The target is UDP-glucose 4-epimerase.

Target sequence: MAEKVLVTGGAGYIGSHTVLELLEAGYSPMVIDNFHNAIRGGGSMPESLRRVQELTGRSVEFEEMDILDQTALQRLFKKHSFMAVIHFAGLKAVGESVQKPLDYYRVNLTGTIQLLEMMRAHGVKNLVFSSSATVYGNPQYLPLDEAHPTGGCTNPYGKSKFFIEEMIRDLAPSASAWAWNAVLLRYFNPIGAHASGCIGEDPQGIPNNLMPYVSQVAIGRREVLNVFGNDYDTEDGTGVRDYIHVVDLAKGHIAALRKLKEQCGCRIYNLGTGTGYSVLQMVQAMEKASGKKIPYKVVARREGDVAACYANPSLALKELGWSAALGLDRMCEDLWRWQKQNPSGFGTQA

Starting minibinder: DRFPFYDDNSYGDFEEYFGYGDDITDKQLFDFYDIRTELQKEFDYDASSDSPEARRKRKEIRRQLRQKFKDKHGIESKLLDDF

Folding the sequences together gives this model.
Amino acid sequence: MAEKVLVTGGAGYIGSHTVLELLEAGYSPMVIDNFHNAIRGGGSMPESLRRVQELTGRSVEFEEMDILDQTALQRLFKKHSFMAVIHFAGLKAVGESVQKPLDYYRVNLTGTIQLLEMMRAHGVKNLVFSSSATVYGNPQYLPLDEAHPTGGCTNPYGKSKFFIEEMIRDLAPSASAWAWNAVLLRYFNPIGAHASGCIGEDPQGIPNNLMPYVSQVAIGRREVLNVFGNDYDTEDGTGVRDYIHVVDLAKGHIAALRKLKEQCGCRIYNLGTGTGYSVLQMVQAMEKASGKKIPYKVVARREGDVAACYANPSLALKELGWSAALGLDRMCEDLWRWQKQNPSGFGTQA
Amino acid sequence: DRFPFYDDNSYGDFEEYFGYGDDITDKQLFDFYDIRTELQKEFDYDASSDSPEARRKRKEIRRQLRQKFKDKHGIESKLLDDF
């Protein structure tokens, strides 16, 4: 009998790739999503998940739901016996969080508290939480390991991730009769797409991330890439980040589920490659993958931008048996295949 | 750091100056970056610094950028000035 896993926010970019990996690993995913970051596609099923079903030949259970709806959550937990919860749901737009901080704290913090309370009430003790390297704030040293201080966040989005980590860390040792197990996954920069080209990142409007913007320049939807400074203390002067293939990231969640079965208590892992790439290296790799020139213009640095940021991923290798397997060329090839097959993302654009 | 550089969601920074939700054209976005680049050069501003001097320059750069962009495109910031 396949173990049932609740996936909040499972129709999004990382979520849909994780749902695919759950199916391939023999789990039974139950997805809830409120379509804040997902496309309906013309039916009740999110388009990303409809394509996951086609790719795998397997069914995905889905229900449209807001995690703030306690009545709906209670009904869901009464209907299903979940082995674990993978919690992706939340608001994710950094700039919006500055403008609407209470909305961010309500959805991200209150939503998580309600989810945790529902888990406890129904005997579900295993959690995987989608955290972020943003909890580290400005790096004091590199590579970033899990011993690095947290809490230097400057915006409500980042603070919500930090506060959720602290809540879970406080919760796990507090219950002598109730043994919580939680794996907190601190993502570095996910890029790429499933090798099929059928699912990928679908930003609405101007992309918030480098590589979707680069791919939109390559396919001709945008004229030029802006490179935010070229005078950093790095080899080519441009910023250096740890980019990780979204499929590797998704497999990290499968490894986290296996760790939860050890009744591990609260564990925290970086999900990154340990390799930094500059903006210009990413451009060059995308030019190689696409066969297109990607014109760029150097503009002034972003405020608070740092020269370099990348993970020490060794703890995940030691304790989860997980490491990133897909390199830069695959990240860009898979991203380009997604973009080329889906010039306007999941929806038909007018 | 308001924009985590290695994780999700942090390529552009227009929203840090004007707030989230505006639908601006690519031309307007390029003008925004041109104005910001020119102002940072004018003020000899170190965008990576959080020194008292850098904070003062940043506040004035943001004020002038918002005014110049409003003058050119008619778009006002949805954010209050720095407090």

Every structure and binding outcome here comes from computation, not from experiment.

The first round tries F14Y+Q40Y+F83Y, and predicted binding comes out stronger than for the starting design. In the binder's second helix, Gln40 rests against the target's Ala300; Tyr40 keeps that contact and adds a hydrogen bond to the target's Glu303. The binder's Tyr14, in the first helix, only grazes target Ile206, and loop position 83 makes no lasting contact before or after. Tyr40 is a plausible contributor, but the mutations arrive together, so none can claim the credit. All three enter the baseline.

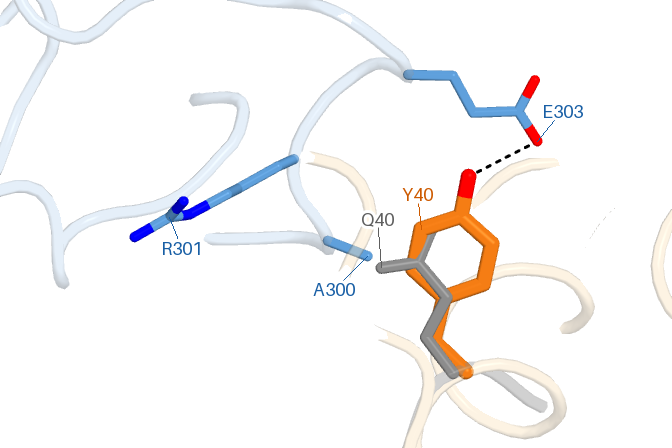
Q40Y beside target Ala300, Arg301 and Glu303, with the old side chain in gray, the new one in orange and target residues in blue. These views use one predicted model apiece and draw its polar contacts as dashes; the text goes by what most predictions agree on, which may be fewer bonds.

Given S10Q, the model expects essentially unaltered binding. The binder's Ser10, in the loop before the first helix, hydrogen-bonds to the backbone of target Asn208 and uses its own backbone to bond with target Arg302. Glutamine merely brushes Arg302. New contacts elsewhere, including a hydrogen bond from binder Tyr45 to target Glu303, may offset the loss. Ser10 stays.

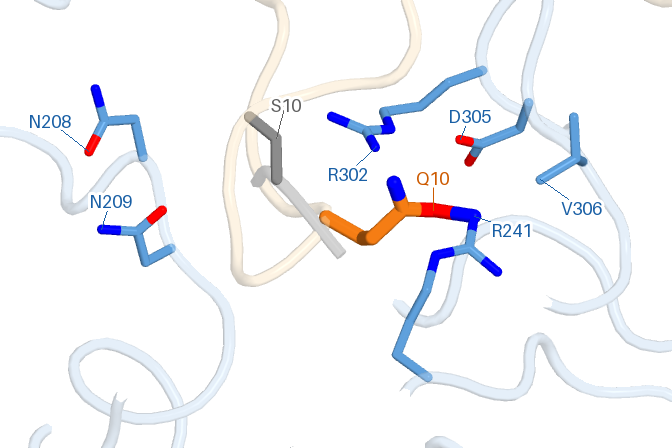
S10Q among target residues including Asn208, Asn209 and Arg302.

Relative to the baseline, R58H makes the predicted interaction weaker. Arg58, in the binder's third helix, lies against target Glu303. Histidine keeps that contact and even adds a hydrogen bond, but the binder shifts: its Phe3 leaves target Glu303, and its Phe5 loses contact with target Asn155 and Val306. A long, positive side chain near the glutamate may hold the overall placement better than a shorter, mostly neutral ring. Arg58 is kept.

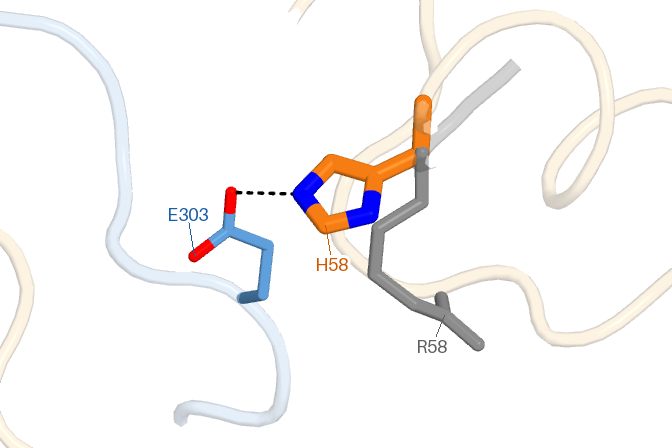
R58H next to the target's Glu303.

The computed verdict on Y11K is greatly reduced binding. Tyr11, in the binder's opening loop, nestles among the target's Tyr213, Leu225, Asn226 and Phe228. It also hydrogen-bonds to the backbone of Asn226, while its own backbone pairs with that of target Asn208. Lysine gives all of this up for a glancing touch on target Ile206, and the binder changes position. This largely nonpolar pocket probably suits a ring with a polar tip far better than a flexible, charged chain. Tyr11 remains.

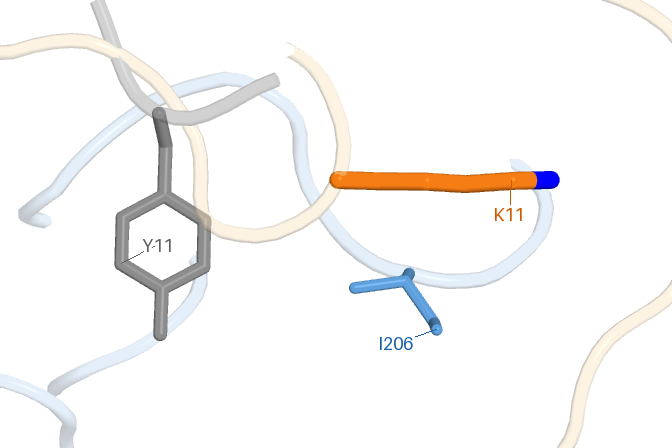
Y11K near target Ile206, with the old binder superimposed on the new pose.

With F30N, modelled binding comes out stronger than for the baseline. Phe30, in the binder's second helix, leans on target Val224. Asparagine trades that greasy contact for a hydrogen bond to target Asn226, and its backbone bonds to target Lys297. Next door, the binder's Leu29 gains contact with target Tyr213. A smaller polar residue may both satisfy a nearby partner and let the helix settle more comfortably. F30N joins the baseline.

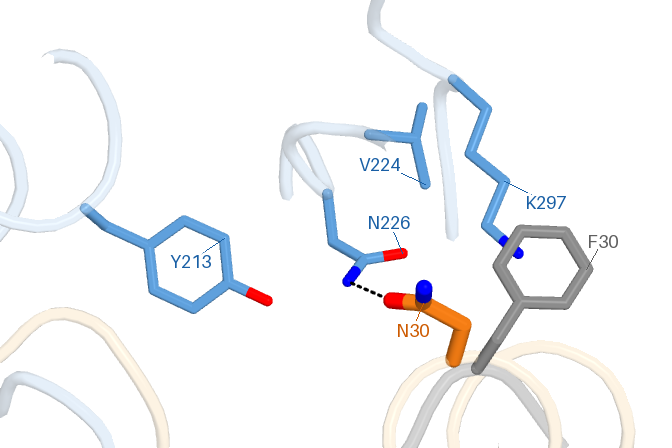
F30N with the target's Tyr213, Val224, Asn226 and Lys297.

Given Y20L+Y40F+Y45F, the model expects about the same binding. At binder loop position 20, leucine loses tyrosine's contact with target Glu96. At the binder's helical position 40 and loop position 45, removing the hydroxyls removes the hydrogen bonds to target Glu303, though both rings sit against that residue. Those bonds look dispensable, but compensation is possible, since binder Gly12 and Asp13 pick up contacts at the same time. None of the three mutations is carried forward.

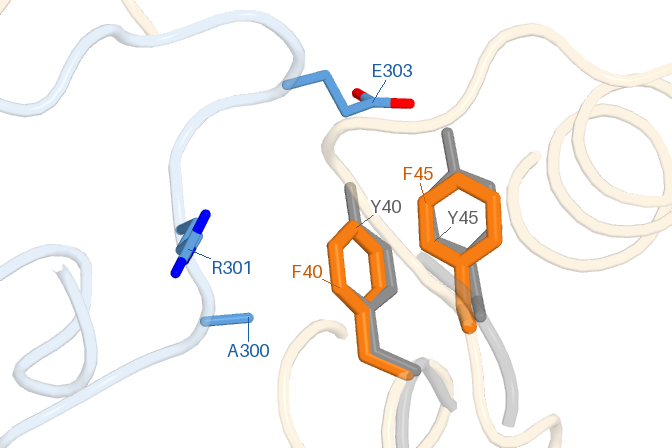
Y40F and Y45F beside target Ala300, Arg301 and Glu303.

Relative to the baseline, Y20F makes the predicted interaction neither stronger nor weaker. Like leucine, phenylalanine at this binder loop position loses touch with target Glu96 and finds no regular partner. Together, the two rounds suggest that this contact contributes little. The baseline keeps Tyr20.

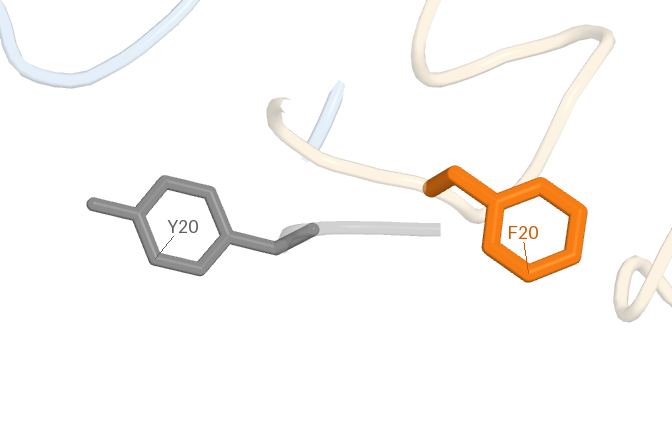
Y20F, with the old binder superimposed on the new pose and no target residue near enough to draw.

The verdict on E15K is unchanged predicted binding. Glu15, in the binder's first helix, sits against target Gly95 and bonds through its backbone to target Gln99. Lysine only skims the target's Gln99 and Asn208, while the binder's Tyr6 gains backbone hydrogen bonds to target Arg241 and Gly304. Neither side chain forms a salt bridge with the target, which may be why reversing the charge matters so little. Glu15 stays.

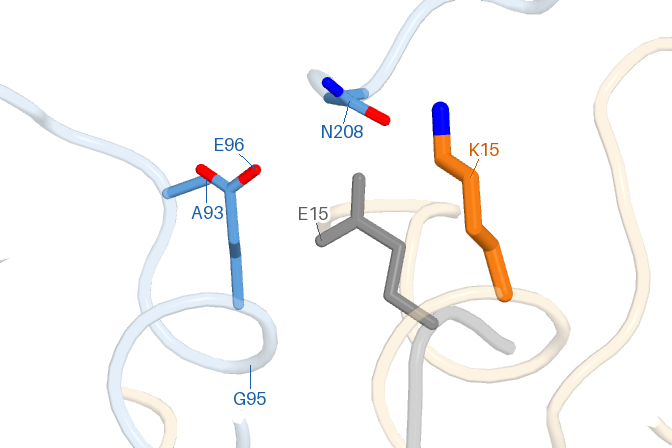
E15K near the target's Ala93, Gly95, Glu96 and Asn208.

With E16Y, one position along the same helix, binding is predicted to be stronger than for the baseline. The binder's Glu16 has no consistent partner on the target. Tyrosine lies against target Val98, and its backbone hydrogen-bonds to target Gln99. Elsewhere, binder Phe5 regains a backbone bond to target Thr154. The likely benefit is that an idle charged residue becomes a ring able to cover a nonpolar patch. E16Y is carried forward.

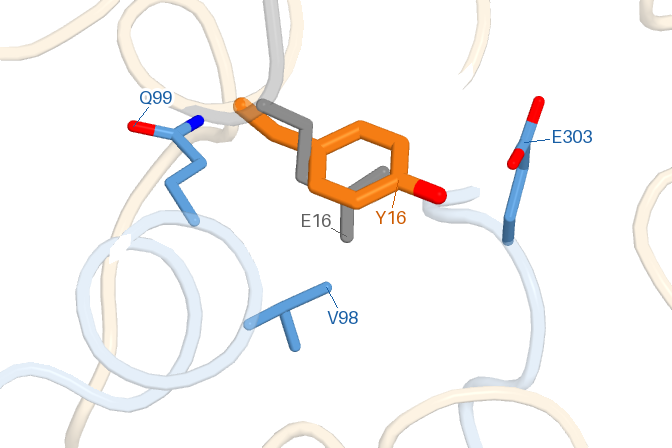
E16Y with target Val98, Gln99 and Glu303.

Given R2K, the model expects no real change in binding. Arg2, near the tip of the binder's opening loop, only grazes target Thr154, and lysine makes no sustained contact. A swap that preserves charge at the fringe of the interface presumably has little to gain or lose. Arg2 is retained.

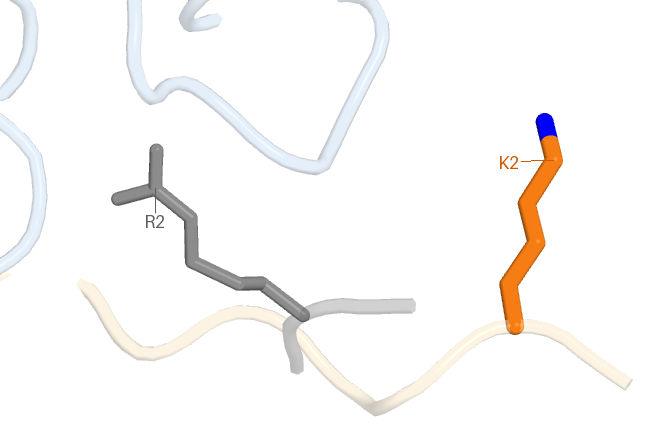
R2K, with the old binder overlaid on the new pose and no target residue within drawing range.

Compared with the baseline, G12L leaves the modelled interaction about as strong as before. Gly12, in the binder's opening loop, is just within reach of target Phe228 and Arg302, whereas leucine presses against the target's Ile206, Tyr213 and Phe228. That looks like a good hydrophobic match, but binder Tyr14 loses its own contact with target Ile206, and binder Arg36 lets go of target Ala300. The gains and losses may simply cancel. Gly12 stays.

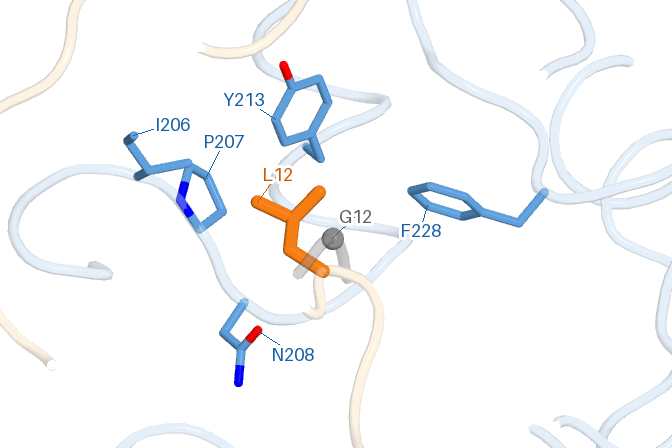
G12L among target residues including Ile206, Tyr213 and Phe228.

The computed verdict on T37W is reduced binding. Thr37, in the binder's second helix, hydrogen-bonds to the backbone of target Ala300. Tryptophan rests on that alanine without making the bond. Also lost are the hydrogen bonds from binder Asn30 to target Asn226 and from binder Tyr45 to target Glu303. The bulky ring probably disturbs a close fit that a small hydroxyl-bearing residue allows. The baseline keeps Thr37.

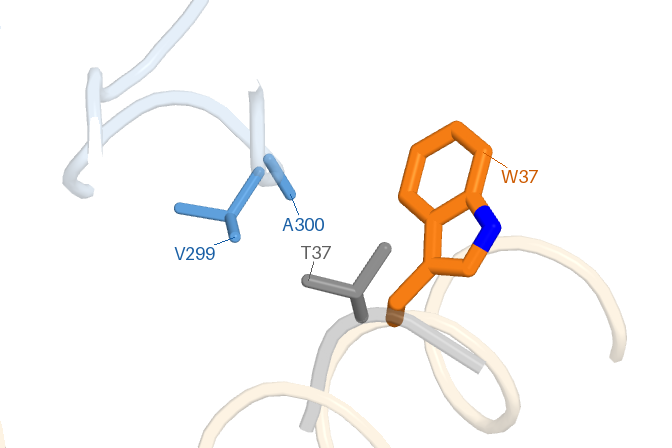
T37W beside the target's Val299 and Ala300.

With Y40K, predicted binding comes out about equal to the baseline. Lysine at this second-helix position still touches target Ala300, replaces tyrosine's hydrogen bond to target Glu303 with a salt bridge, and bonds to the backbone of target Arg301. However, the binder's Tyr17 and Ser48 lose their hydrogen bonds to Glu303 and Arg301, respectively, and its Asp13 ends up near the like-charged Glu303. The salt bridge seems to reshuffle a crowded polar network without improving it. Tyr40 remains.

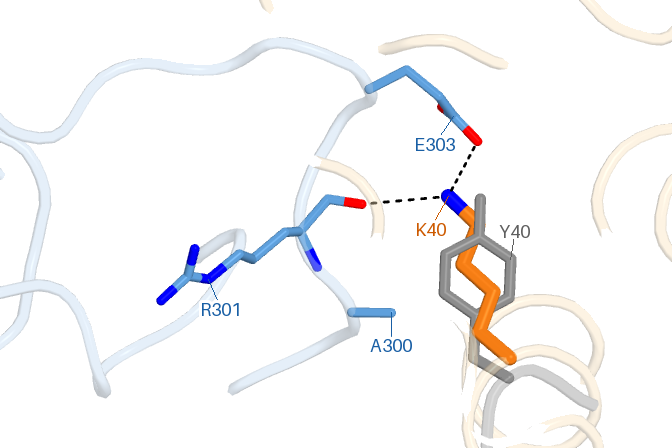
Y40K with target Ala300, Arg301 and Glu303.

Given R36K, the model expects binding to stay about the same. Arg36, in the binder's second helix, lies against target Ala300 and hydrogen-bonds to the target backbone at Ala300 and Arg301. Lysine keeps only the bond to Arg301, which suggests that either long, positive donor can serve here. The mutation is not adopted.

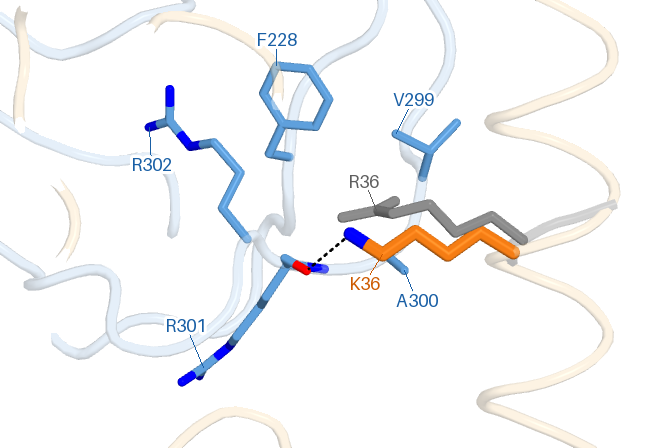
R36K near target Phe228 and the stretch from Val299 to Arg302.

The best design overall carries F14Y+E16Y+F30N+Q40Y+F83Y. Its predicted binding is far better than that of the starting design, and its interface is modelled with confidence.

Final sequence: DRFPFYDDNSYGDYEYYFGYGDDITDKQLNDFYDIRTELYKEFDYDASSDSPEARRKRKEIRRQLRQKFKDKHGIESKLLDDY

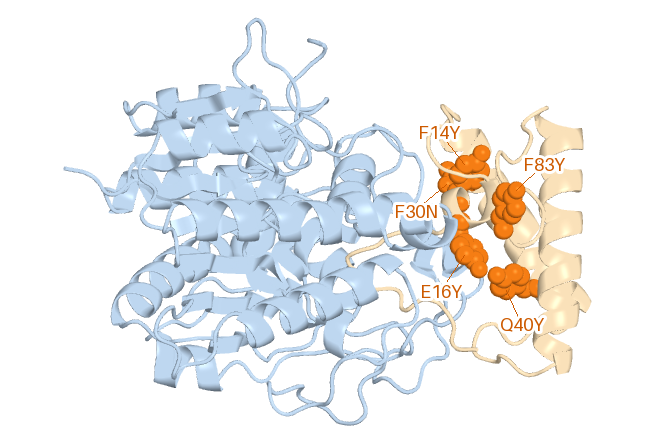
The whole final complex, with the target in pale blue, the binder in pale orange and the side chains that differ from the start as orange spheres.

So what does this target want from a binder? Above all, the predictions favor keeping tyrosine at binder position 11, with its ring among target Leu210, Tyr213, Leu225 and Phe228 and its hydroxyl on the backbone of target Asn226. Along the binder's second helix, they favor compact hydrogen-bonding residues: asparagine at 30, facing target Asn226, and threonine at 37, facing the backbone of target Ala300. They also prefer tyrosine to glutamate at binder position 16, over target Val98.

The favored design surrounds target Glu303 with aromatic and positive binder residues, including Tyr17, Tyr40, Tyr45, Arg58 and Arg62. Arginine does better than histidine at 58, while position 40 also accepts lysine, or phenylalanine in the one combination tried. Binder positions 2, 10, 12, 15, 20 and 36 tolerate the substitutions tested without gaining from them.

The changes the predictions disfavor are lysine in the pocket of binder Tyr11, a bulky ring at 37 and histidine at 58. They also give reason to look beyond the mutated residue, because an attractive new contact can come with losses elsewhere and leave expected binding no better.